Fitting an antibody to a PPC domain

A surface that mixes charges, nonpolar rings and exposed backbone asks several things of a binder at once. The rings need to be covered, while any polar group buried with them needs a partner to replace the water it loses. The site considered here, on a PPC domain-containing protein from Actinomycetota, posed this problem: two loops presented a proline, a lysine and two phenylalanines, with arginines and glutamates nearby.

Target sequence: MKLLRVKPGEEVIETLTRRAAEEGITNGAIVSLIGAVDECAISNMLAGDAGTDIVNEYRQPLELSGTGEIRDGKVHVHVVLGQEGDKALAGHLHRARVETFFVHAYTIALEEG

Starting antibody Fv: VH: EVQLVQSGAEVKKPGSSVKVSCKASGGIFRKYAISWVRQAPGQGLEWMGGIILFKGTTNYAQKFQGRVTITADESTSTAYMELSSLRSEDTAVYYCARGENPAYVTMIDSWGQGTLVTVSS VL: NFMLTQPHSVSESPGKTVTISCTRSSGSIRDDYVYWYQQRPGSAPTTVIYRDKERPSGVPDRFSGSIDSSSNSASLTISGLKTEDEADYYCQSDDESLGIAVFGGGTKLTVL

This is the structural model for those sequences.
């Protein structure tokens, strides 16, 4: 198991992609994604059409939890983002930036048989 | 603007202990981490340990493990460093330093004025 | 556990450029941010570079930081040297997994 770290000032998807490549992980599972972000873009499918994504952006401190995978070197994660008032946003994470705290990805490399 | 004000100079005998205080003003105390760094005369900076305030978690450099204790009092916005079993080589200026990020003792953006501790026989 | 190695001293003339190196002994210099501190005689240190290359407010843009993966080092570069730049300079990084800070041995900059 490898811990991939996103530090203050870094973007989550770009950093996890780069750190996975540095560890030689082209295919894997992100079994735990945890931390906090200060801005993000998430998407969800249009209710009438699974092939259409609706992207929304948020600029506020958010508690982050999630899981994902790495396929052909590309990071794909789904998240739940806790916001003020104990409410949650959820979706496919396109990007997020850490300003305060961190994001940590606990990652298992998968062998292609 | 954050200011870190340390307690005054101390003269100690070998084998005794010293406790240096560091009062933080400006900002929310729990949003920061506090490190302690010392500098012997004519020498470089040496990290001793630090505390993550929102967790209460402490980490110490191996050299000082067992002799240093770092604590904090949120009600007074004050961190403390206690060094026991003092020796003459513990003579140094002791600095507290504030981390810019609550999760990292190492991202230092502010320094206290320093506290001279002299250990003499 | 890694060490950060700096030259003991460097010197250069006013108006010129100096570079102070900071070499990491094990693990990658890219793993953890590098900070640079300036300490004038009799004073507490002040931060001149944070997060590898960022300048705090009030630090002149003639101070810059850089990372070189091939030499596993960080560098502080000071251009347009002034006599007030004469000080000791320390690099610092961390081992995030252990939660500890590592300081370089310091470099005395003399402006002749």
């Amino acid at each position: 198991m490898k811990l991939l770290r996103v530090k203050p000032g870094e973007e989550v998807i770009e950093t996890l992609t780069r750190r996975a490549a540095e560890e030689g992980i082209t295919n894997g599972a992100i079994v735990s994604l945890i931390g906090a972000v200060d801005e993000c873009a998430i998407s969800n499918m249009l209710a009438g059409d699974a092939g259409t994504d609706i992207v929304n952006e948020y600029r506020q401190p958010l508690e982050l939890s999630g899981t994902g995978e790495i396929r052909d070197g590309k990071v794909h994660v789904h998240v739940v983002l806790g916001q003020e008032g104990d409410k949650a946003l959820a979706g496919h994470l396109h990007r997020a930036r850490v300003e305060t705290f961190f994001v940590h990805a606990y990652t298992i490399a998968l062998e292609e048989g | 603007e954050v200011q870190l004000v340390q307690s005054g100079a101390e003269v100690k005998k070998p084998g005794s202990s010293v406790k240096v205080s560091c009062k933080a003003s400006g900002g929310i105390f729990r949003k920061y981490a506090i490190s302690w760094v010392r500098q012997a005369p004519g020498q470089g900076l040496e990290w001793m340990g630090g505390i993550i305030l929102f967790k209460g978690t402490t980490n110490y450099a191996q050299k000082f493990q067992g002799r240093v204790t770092i604590t904090a009092d949120e009600s007074t916005s004050t961190a403390y460093m206690e060094l026991s079993s003092l020796r003459s080589e513990d003579t140094a200026v002791y600095y507290c330093a504030r981390g810019e990020n609550p999760a990292y003792v190492t991202m230092i953006d502010s320094w206290g004025q320093g506290t001279l501790v002299t250990v003499s026989s | 556990n890694f060490m950060l190695t700096q030259p003991h001293s460097v010197s250069e003339s006013p108006g010129k450029t100096v570079t102070i190196s900071c070499t990491r002994s094990s693990g990658s210099i890219r793993d953890d941010y590098v900070y640079w501190y300036q300490q004038r005689p009799g004073s507490a240190p002040t931060t001149v570079i944070y997060r590898d290359k960022e300048r705090p407010s009030g630090v002149p843009d003639r101070f810059s930081g850089s990372i070189d993966s091939s030499s596993n080092s960080a560098s502080l570069t000071i251009s347009g040297l002034k006599t007030e730049d004469e000080a000791d300079y320390y690099c610092q990084s961390d081992d995030e997994s252990l939660g500890i800070a590592v300081f370089g041995g310091g470099t005395k900059l003399t402006v002749l």

All structures and binding outcomes described here were computed rather than measured. Residues are numbered sequentially along each chain, not by an antibody convention. Each design was made from the best one so far, called the reference, and compared with it.

In the starting model, heavy-chain Phe54, Pro102 and Ala103 lay against target Phe101. Target Pro8 was surrounded by heavy-chain Asn101, Tyr104 and Met107, and its backbone accepted hydrogen bonds from light-chain Tyr33 and Arg51. Light-chain Glu96 formed a salt bridge with target Arg5.

Light-chain Asp32Glu + Tyr33Lys appeared to leave predicted affinity far lower. Asp32 had only grazed target Lys7, whereas Tyr33 had rested against it and bonded to the backbone of target Pro8. The variant could not be placed reliably, so its contacts were unknown. A lysine facing a lysine may have been repelled, but the two replacements were not separated. The starting antibody remained the reference.

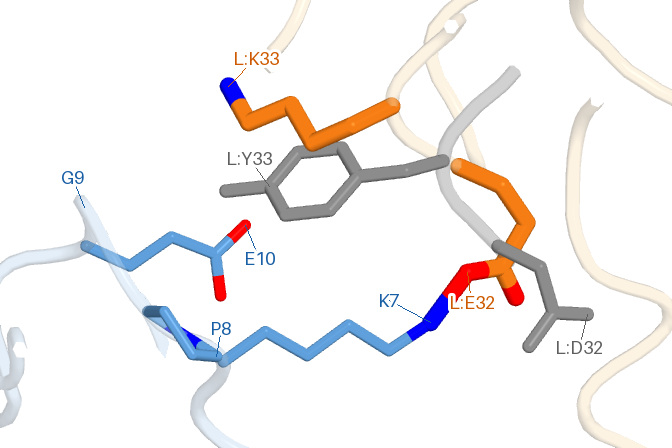
Light-chain Asp32Glu + Tyr33Lys beside target Lys7 to Glu10, with old side chains gray, new ones orange and target residues blue. The close-ups each come from a single predicted structure, whose polar contacts are dashed; only those that persist from model to model count as bonds in the text.

In the light-chain Asp31Asn + Tyr33Leu variant, modelled recognition was much poorer, and no dependable complex emerged. Asp31 had made a backbone hydrogen bond to target Lys7 while lying near the like charge of target Glu22. Neutralizing it could have eased that repulsion, but leucine at light-chain 33 offered neither an aromatic ring nor a side-chain hydrogen bond donor.

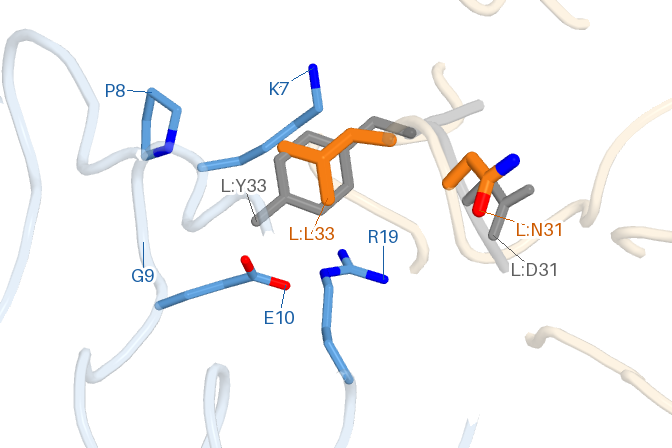
Light-chain Asp31Asn + Tyr33Leu with target Lys7 to Glu10 and Arg19.

Per the model, heavy-chain Phe54Tyr + light-chain Tyr33Trp probably left recognition about where it was. Tyr54 still met target Phe101. Trp33, whose ring NH can donate a hydrogen bond, kept the link to target Pro8 but leaned on target Gly9 and Glu10 instead of Lys7. Light-chain Asp32 and Asp94 gained salt bridges to that lysine, the backbone bond of light-chain Asp31 moved to target Arg19, and light-chain Arg51 lost its bond to target Pro8. Gains and losses may have cancelled, and the reference was kept.

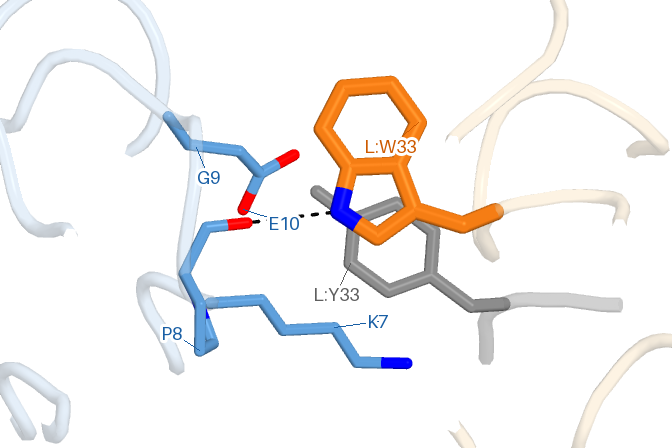
Light-chain Tyr33Trp with target Lys7 to Glu10.

Light-chain Tyr33Asp alone seemed to leave computed affinity far lower, with no trustworthy binding arrangement. An acid might look a natural partner for target Lys7, but aspartate is short and cannot ordinarily donate to a backbone carbonyl. Opposite charge was apparently no substitute for the tyrosine's packing and hydrogen bond.

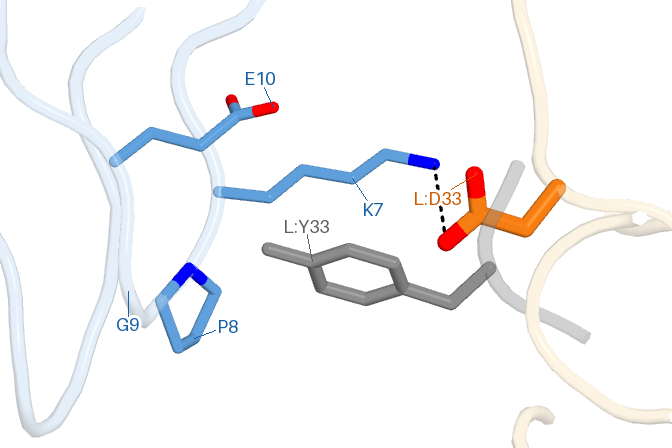
Light-chain Tyr33Asp with target Lys7 to Glu10.

In the heavy-chain Tyr104Phe variant, predicted recognition was better. Tyrosine had touched target Pro8, and phenylalanine reached target Phe102 as well, suggesting that the ring suited this nonpolar patch better without its hydroxyl. Heavy-chain Asn101 exchanged a bond to the backbone of target Phe101 for one to Thr100, heavy-chain Pro102 lost contact with target Phe101, and the backbone of light-chain Arg30 gained a bond to target Arg19. This design became the reference.

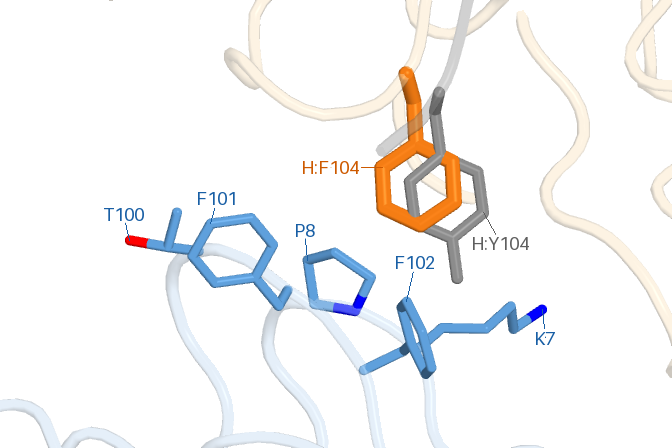
Heavy-chain Tyr104Phe with target Lys7, Pro8 and Thr100 to Phe102.

According to the model, heavy-chain Met107Glu + light-chain Arg30Gly probably impaired recognition severely. The variant had no reliable placement. Met107 had covered target Pro8, where a carboxylate would be costly to bury. Arg30 had bonded to target Arg19 through its backbone, which glycine could in principle still do, although this pair could not settle which replacement was responsible.

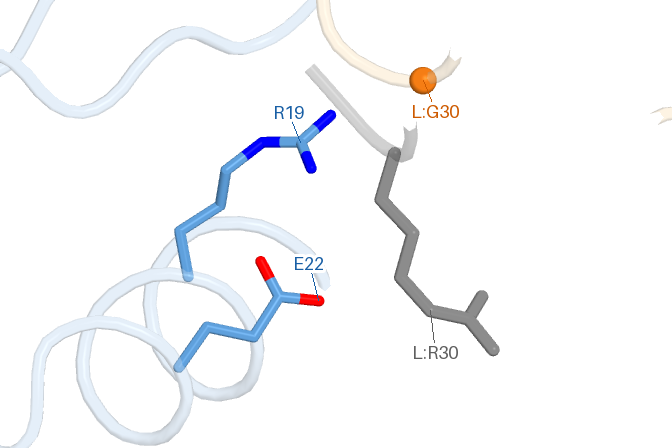
Light-chain Arg30Gly with target Arg19 and Glu22.

Heavy-chain Asn101Ser + light-chain Tyr33Thr appeared to lower predicted affinity greatly, leaving the complex uncertain. Asn101 had touched target Pro8 and bonded to the backbone of target Glu99 and Thr100, thus spanning both loops, while Tyr33 had held target Lys7 and Pro8. The new side chains were polar but perhaps too short to reach those partners.

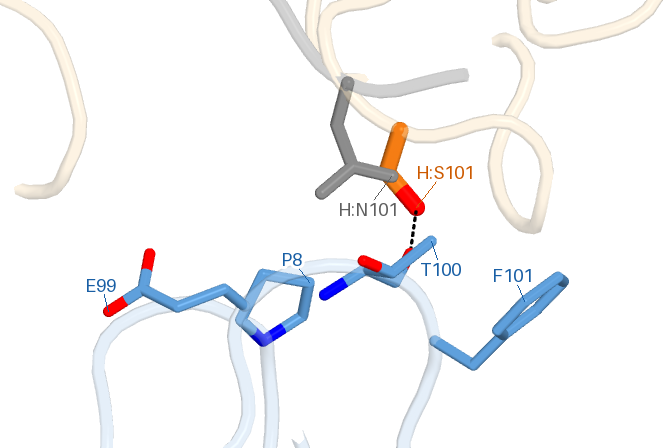
Heavy-chain Asn101Ser with target Pro8 and Glu99 to Phe101.

In the heavy-chain Met107Glu + light-chain Asp31Gln variant, computed recognition was far poorer, and new contacts could not be assigned. In the reference, Asp31 only brushed target Lys7 and Arg19. Suspicion therefore fell again on exchanging methionine for a charge beside target Pro8, though the glutamine may have contributed.

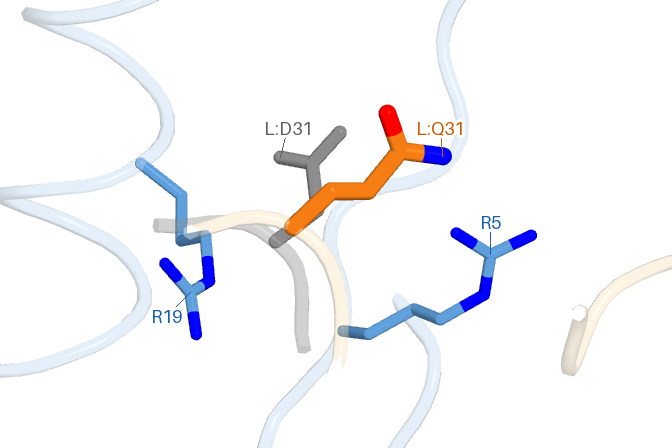
Light-chain Asp31Gln with target Arg5 and Arg19.

Per the model, heavy-chain Met107Leu alone probably weakened recognition greatly. No convincing complex was found, even though leucine is nonpolar and similar in size. The contact with target Pro8 may have depended on methionine's flexible, unbranched shape.

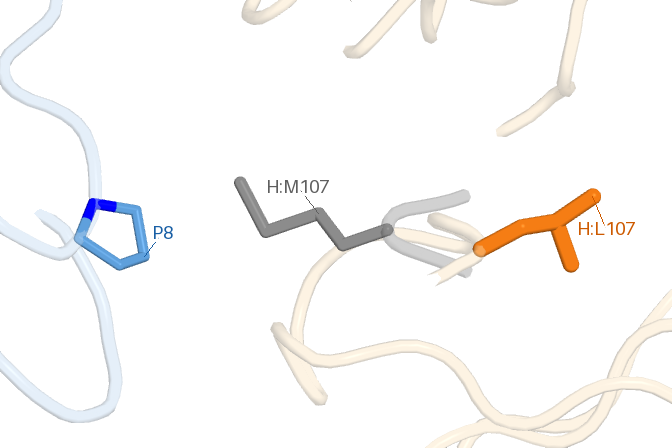
Heavy-chain Met107Leu, superimposed on the earlier design's pose, with target Pro8.

Heavy-chain Ala103Val + light-chain Asp32Leu seemed to leave expected affinity much lower, without a settled binding geometry. Ala103 had sat against target Phe101, and Asp32 at the fringe of target Lys7. Valine may have crowded the ring, or leucine may have removed a useful charge near the lysine.

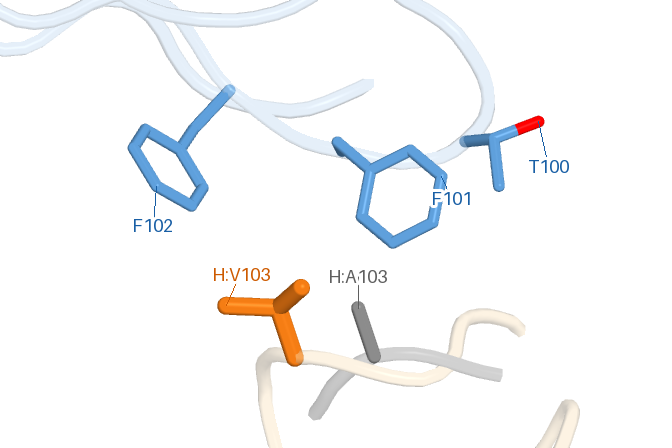
Heavy-chain Ala103Val with target Thr100 to Phe102.

In the light-chain Tyr33Phe variant, predicted recognition was far poorer, and the antibody could not be positioned with confidence. The ring that had lain against target Lys7 remained, and only the hydroxyl was removed. This pointed to the hydrogen bond with the backbone of target Pro8 as important. The same replacement had helped at heavy-chain 104, where the tyrosine had no such bond to the target.

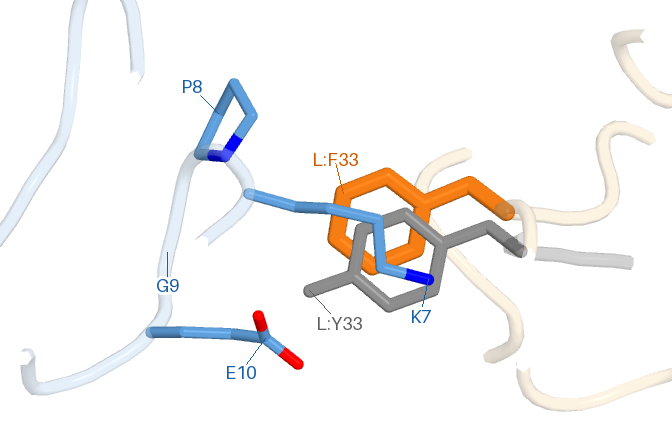
Light-chain Tyr33Phe with target Lys7 to Glu10.

By the model's account, heavy-chain Val105Thr + Met107Glu probably impaired recognition. Neither residue at 105 touched the target steadily, and Glu107 gave up methionine's contact with target Pro8, while heavy-chain Asn101 gained packing against target Thr100. Losing the proline contact was a plausible cause, although the decline was milder than in the earlier Glu107 designs.

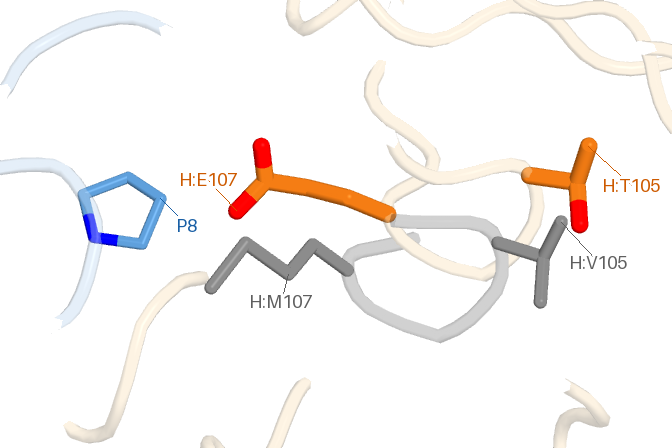
Heavy-chain Val105Thr + Met107Glu with target Pro8.

Heavy-chain Val105Pro + light-chain Asp94Tyr appeared to leave predicted affinity higher. Neither original residue had a persistent target contact; Pro105 had none either, and Tyr94 merely skimmed target Lys7. The contacts did not explain the gain, though proline may have stiffened its loop. Both replacements passed into the new reference.

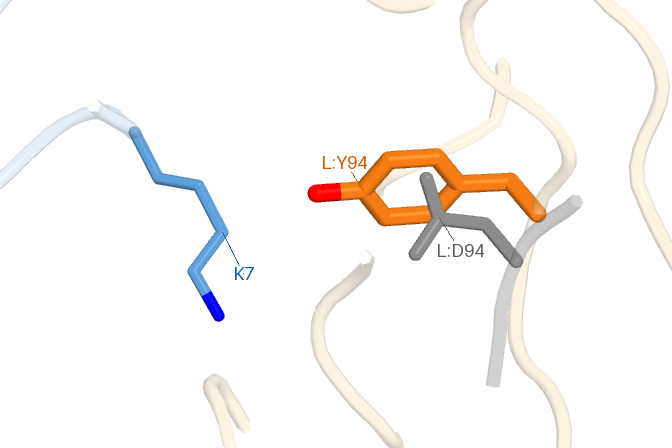
Light-chain Asp94Tyr with target Lys7.

In the light-chain Tyr33Thr + Arg51Trp variant, modelled recognition was much poorer, with no credible arrangement on the target. Both original residues had pressed against target Pro8 and bonded to its backbone. Shortening one and making the other bulky and rigid probably disrupted that shared grip.

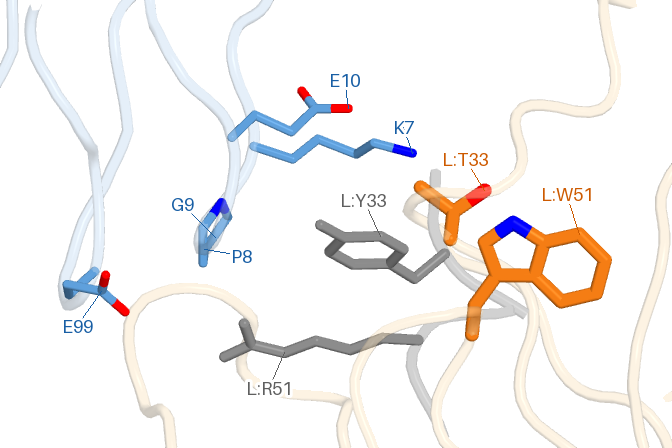
Light-chain Tyr33Thr + Arg51Trp, superimposed on the earlier design's pose, with target Lys7 to Glu10 and Glu99.

Per the model, light-chain Ala101Gly probably impaired recognition. Neither residue made lasting contact with the target. Light-chain Arg30 no longer lay near the like charge of target Arg18, which did not account for a loss. An indirect effect, such as a looser loop, was possible. The reference stood.

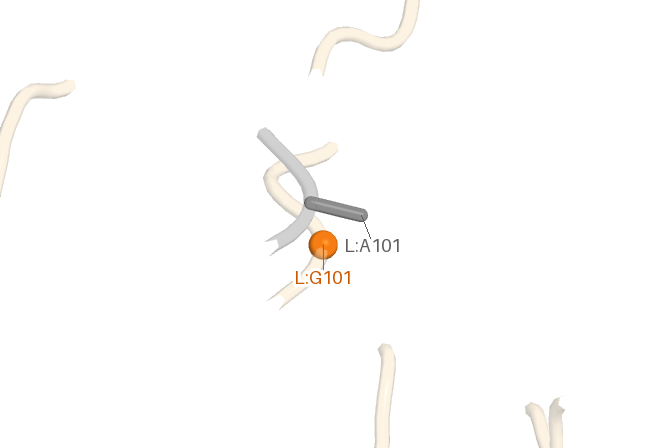
Light-chain Ala101Gly, with no target residue near enough to be drawn.

Light-chain Arg30Gly + Ser97Pro seemed to leave computed affinity higher. Gly30 kept arginine's backbone bonds to target Lys7 and Arg19, while shedding both a repulsion from target Arg18 and a salt bridge with target Glu22. Pro97 settled against target Arg5, which serine had scarcely reached. Light-chain Glu96 gained contact with target Phe102, heavy-chain Ala103 took over from heavy-chain Pro102 against target Thr100, and light-chain Arg51 lost its packing on target Pro8. Reduced repulsion, added packing or both may have helped, and this design became the reference.

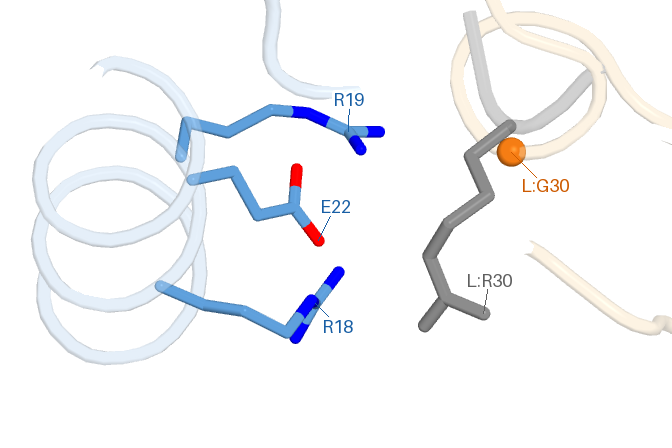
Light-chain Arg30Gly with target Arg18, Arg19 and Glu22.

In the light-chain Asp31Asn + Tyr33Trp variant, predicted recognition was poorer. Asp31, although near target Glu22, had by now formed salt bridges with target Arg5 and Arg19; asparagine made only glancing contact with these and with target Lys7. Trp33 preserved the tyrosine's contacts with target Lys7 and Pro8 and also reached Glu10. The lost salt bridges were thus the likelier cause, though this was not isolated. Neither replacement was kept.

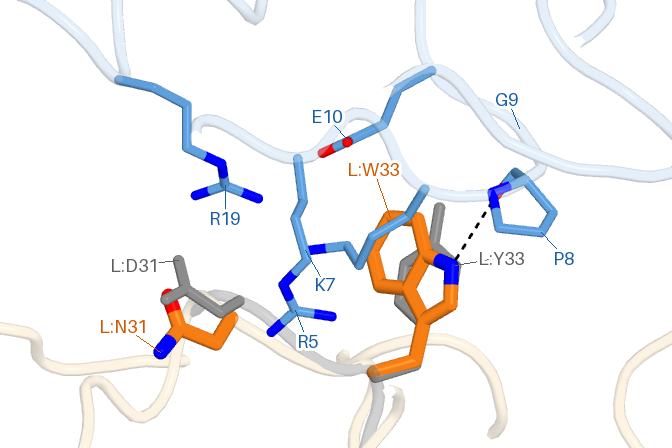
Light-chain Asp31Asn + Tyr33Trp with target Arg5, Lys7 to Glu10 and Arg19.

The best design overall carried heavy-chain Tyr104Phe + Val105Pro and light-chain Arg30Gly + Asp94Tyr + Ser97Pro. It was predicted to bind far better than the starting antibody, with a confidently modelled interface.

Final sequence: VH: EVQLVQSGAEVKKPGSSVKVSCKASGGIFRKYAISWVRQAPGQGLEWMGGIILFKGTTNYAQKFQGRVTITADESTSTAYMELSSLRSEDTAVYYCARGENPAFPTMIDSWGQGTLVTVSS VL: NFMLTQPHSVSESPGKTVTISCTRSSGSIGDDYVYWYQQRPGSAPTTVIYRDKERPSGVPDRFSGSIDSSSNSASLTISGLKTEDEADYYCQSYDEPLGIAVFGGGTKLTVL

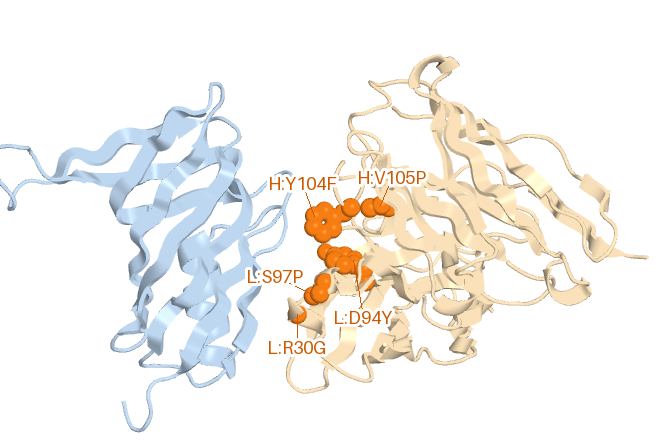
The whole final complex, with the target pale blue, the binder pale orange and side chains that differ from the start as orange spheres.

The predictions favored a binder built around target Pro8. At light-chain 33 they called for an aromatic side chain able to donate a hydrogen bond to the proline's carbonyl: tyrosine served, and tryptophan kept the bond without evident advantage. They favored nonpolar cover from methionine at heavy-chain 107 and phenylalanine at heavy-chain 104. Along target Glu99 to Phe101, the best design retained heavy-chain Phe54, the hydrogen-bonding Asn101 and the small Ala103, although none was varied alone.

Toward target Arg5 and Arg19, the favored design presented acids, light-chain Asp31, Asp32 and Glu96. Light-chain Gly30 with Pro97, and heavy-chain Pro105 with light-chain Tyr94, were supported only as pairs. The predictions argued against removing the ring or donor at light-chain 33, placing leucine or glutamate at heavy-chain 107, and putting glycine at light-chain 101, even though that position had no steady contact with the target.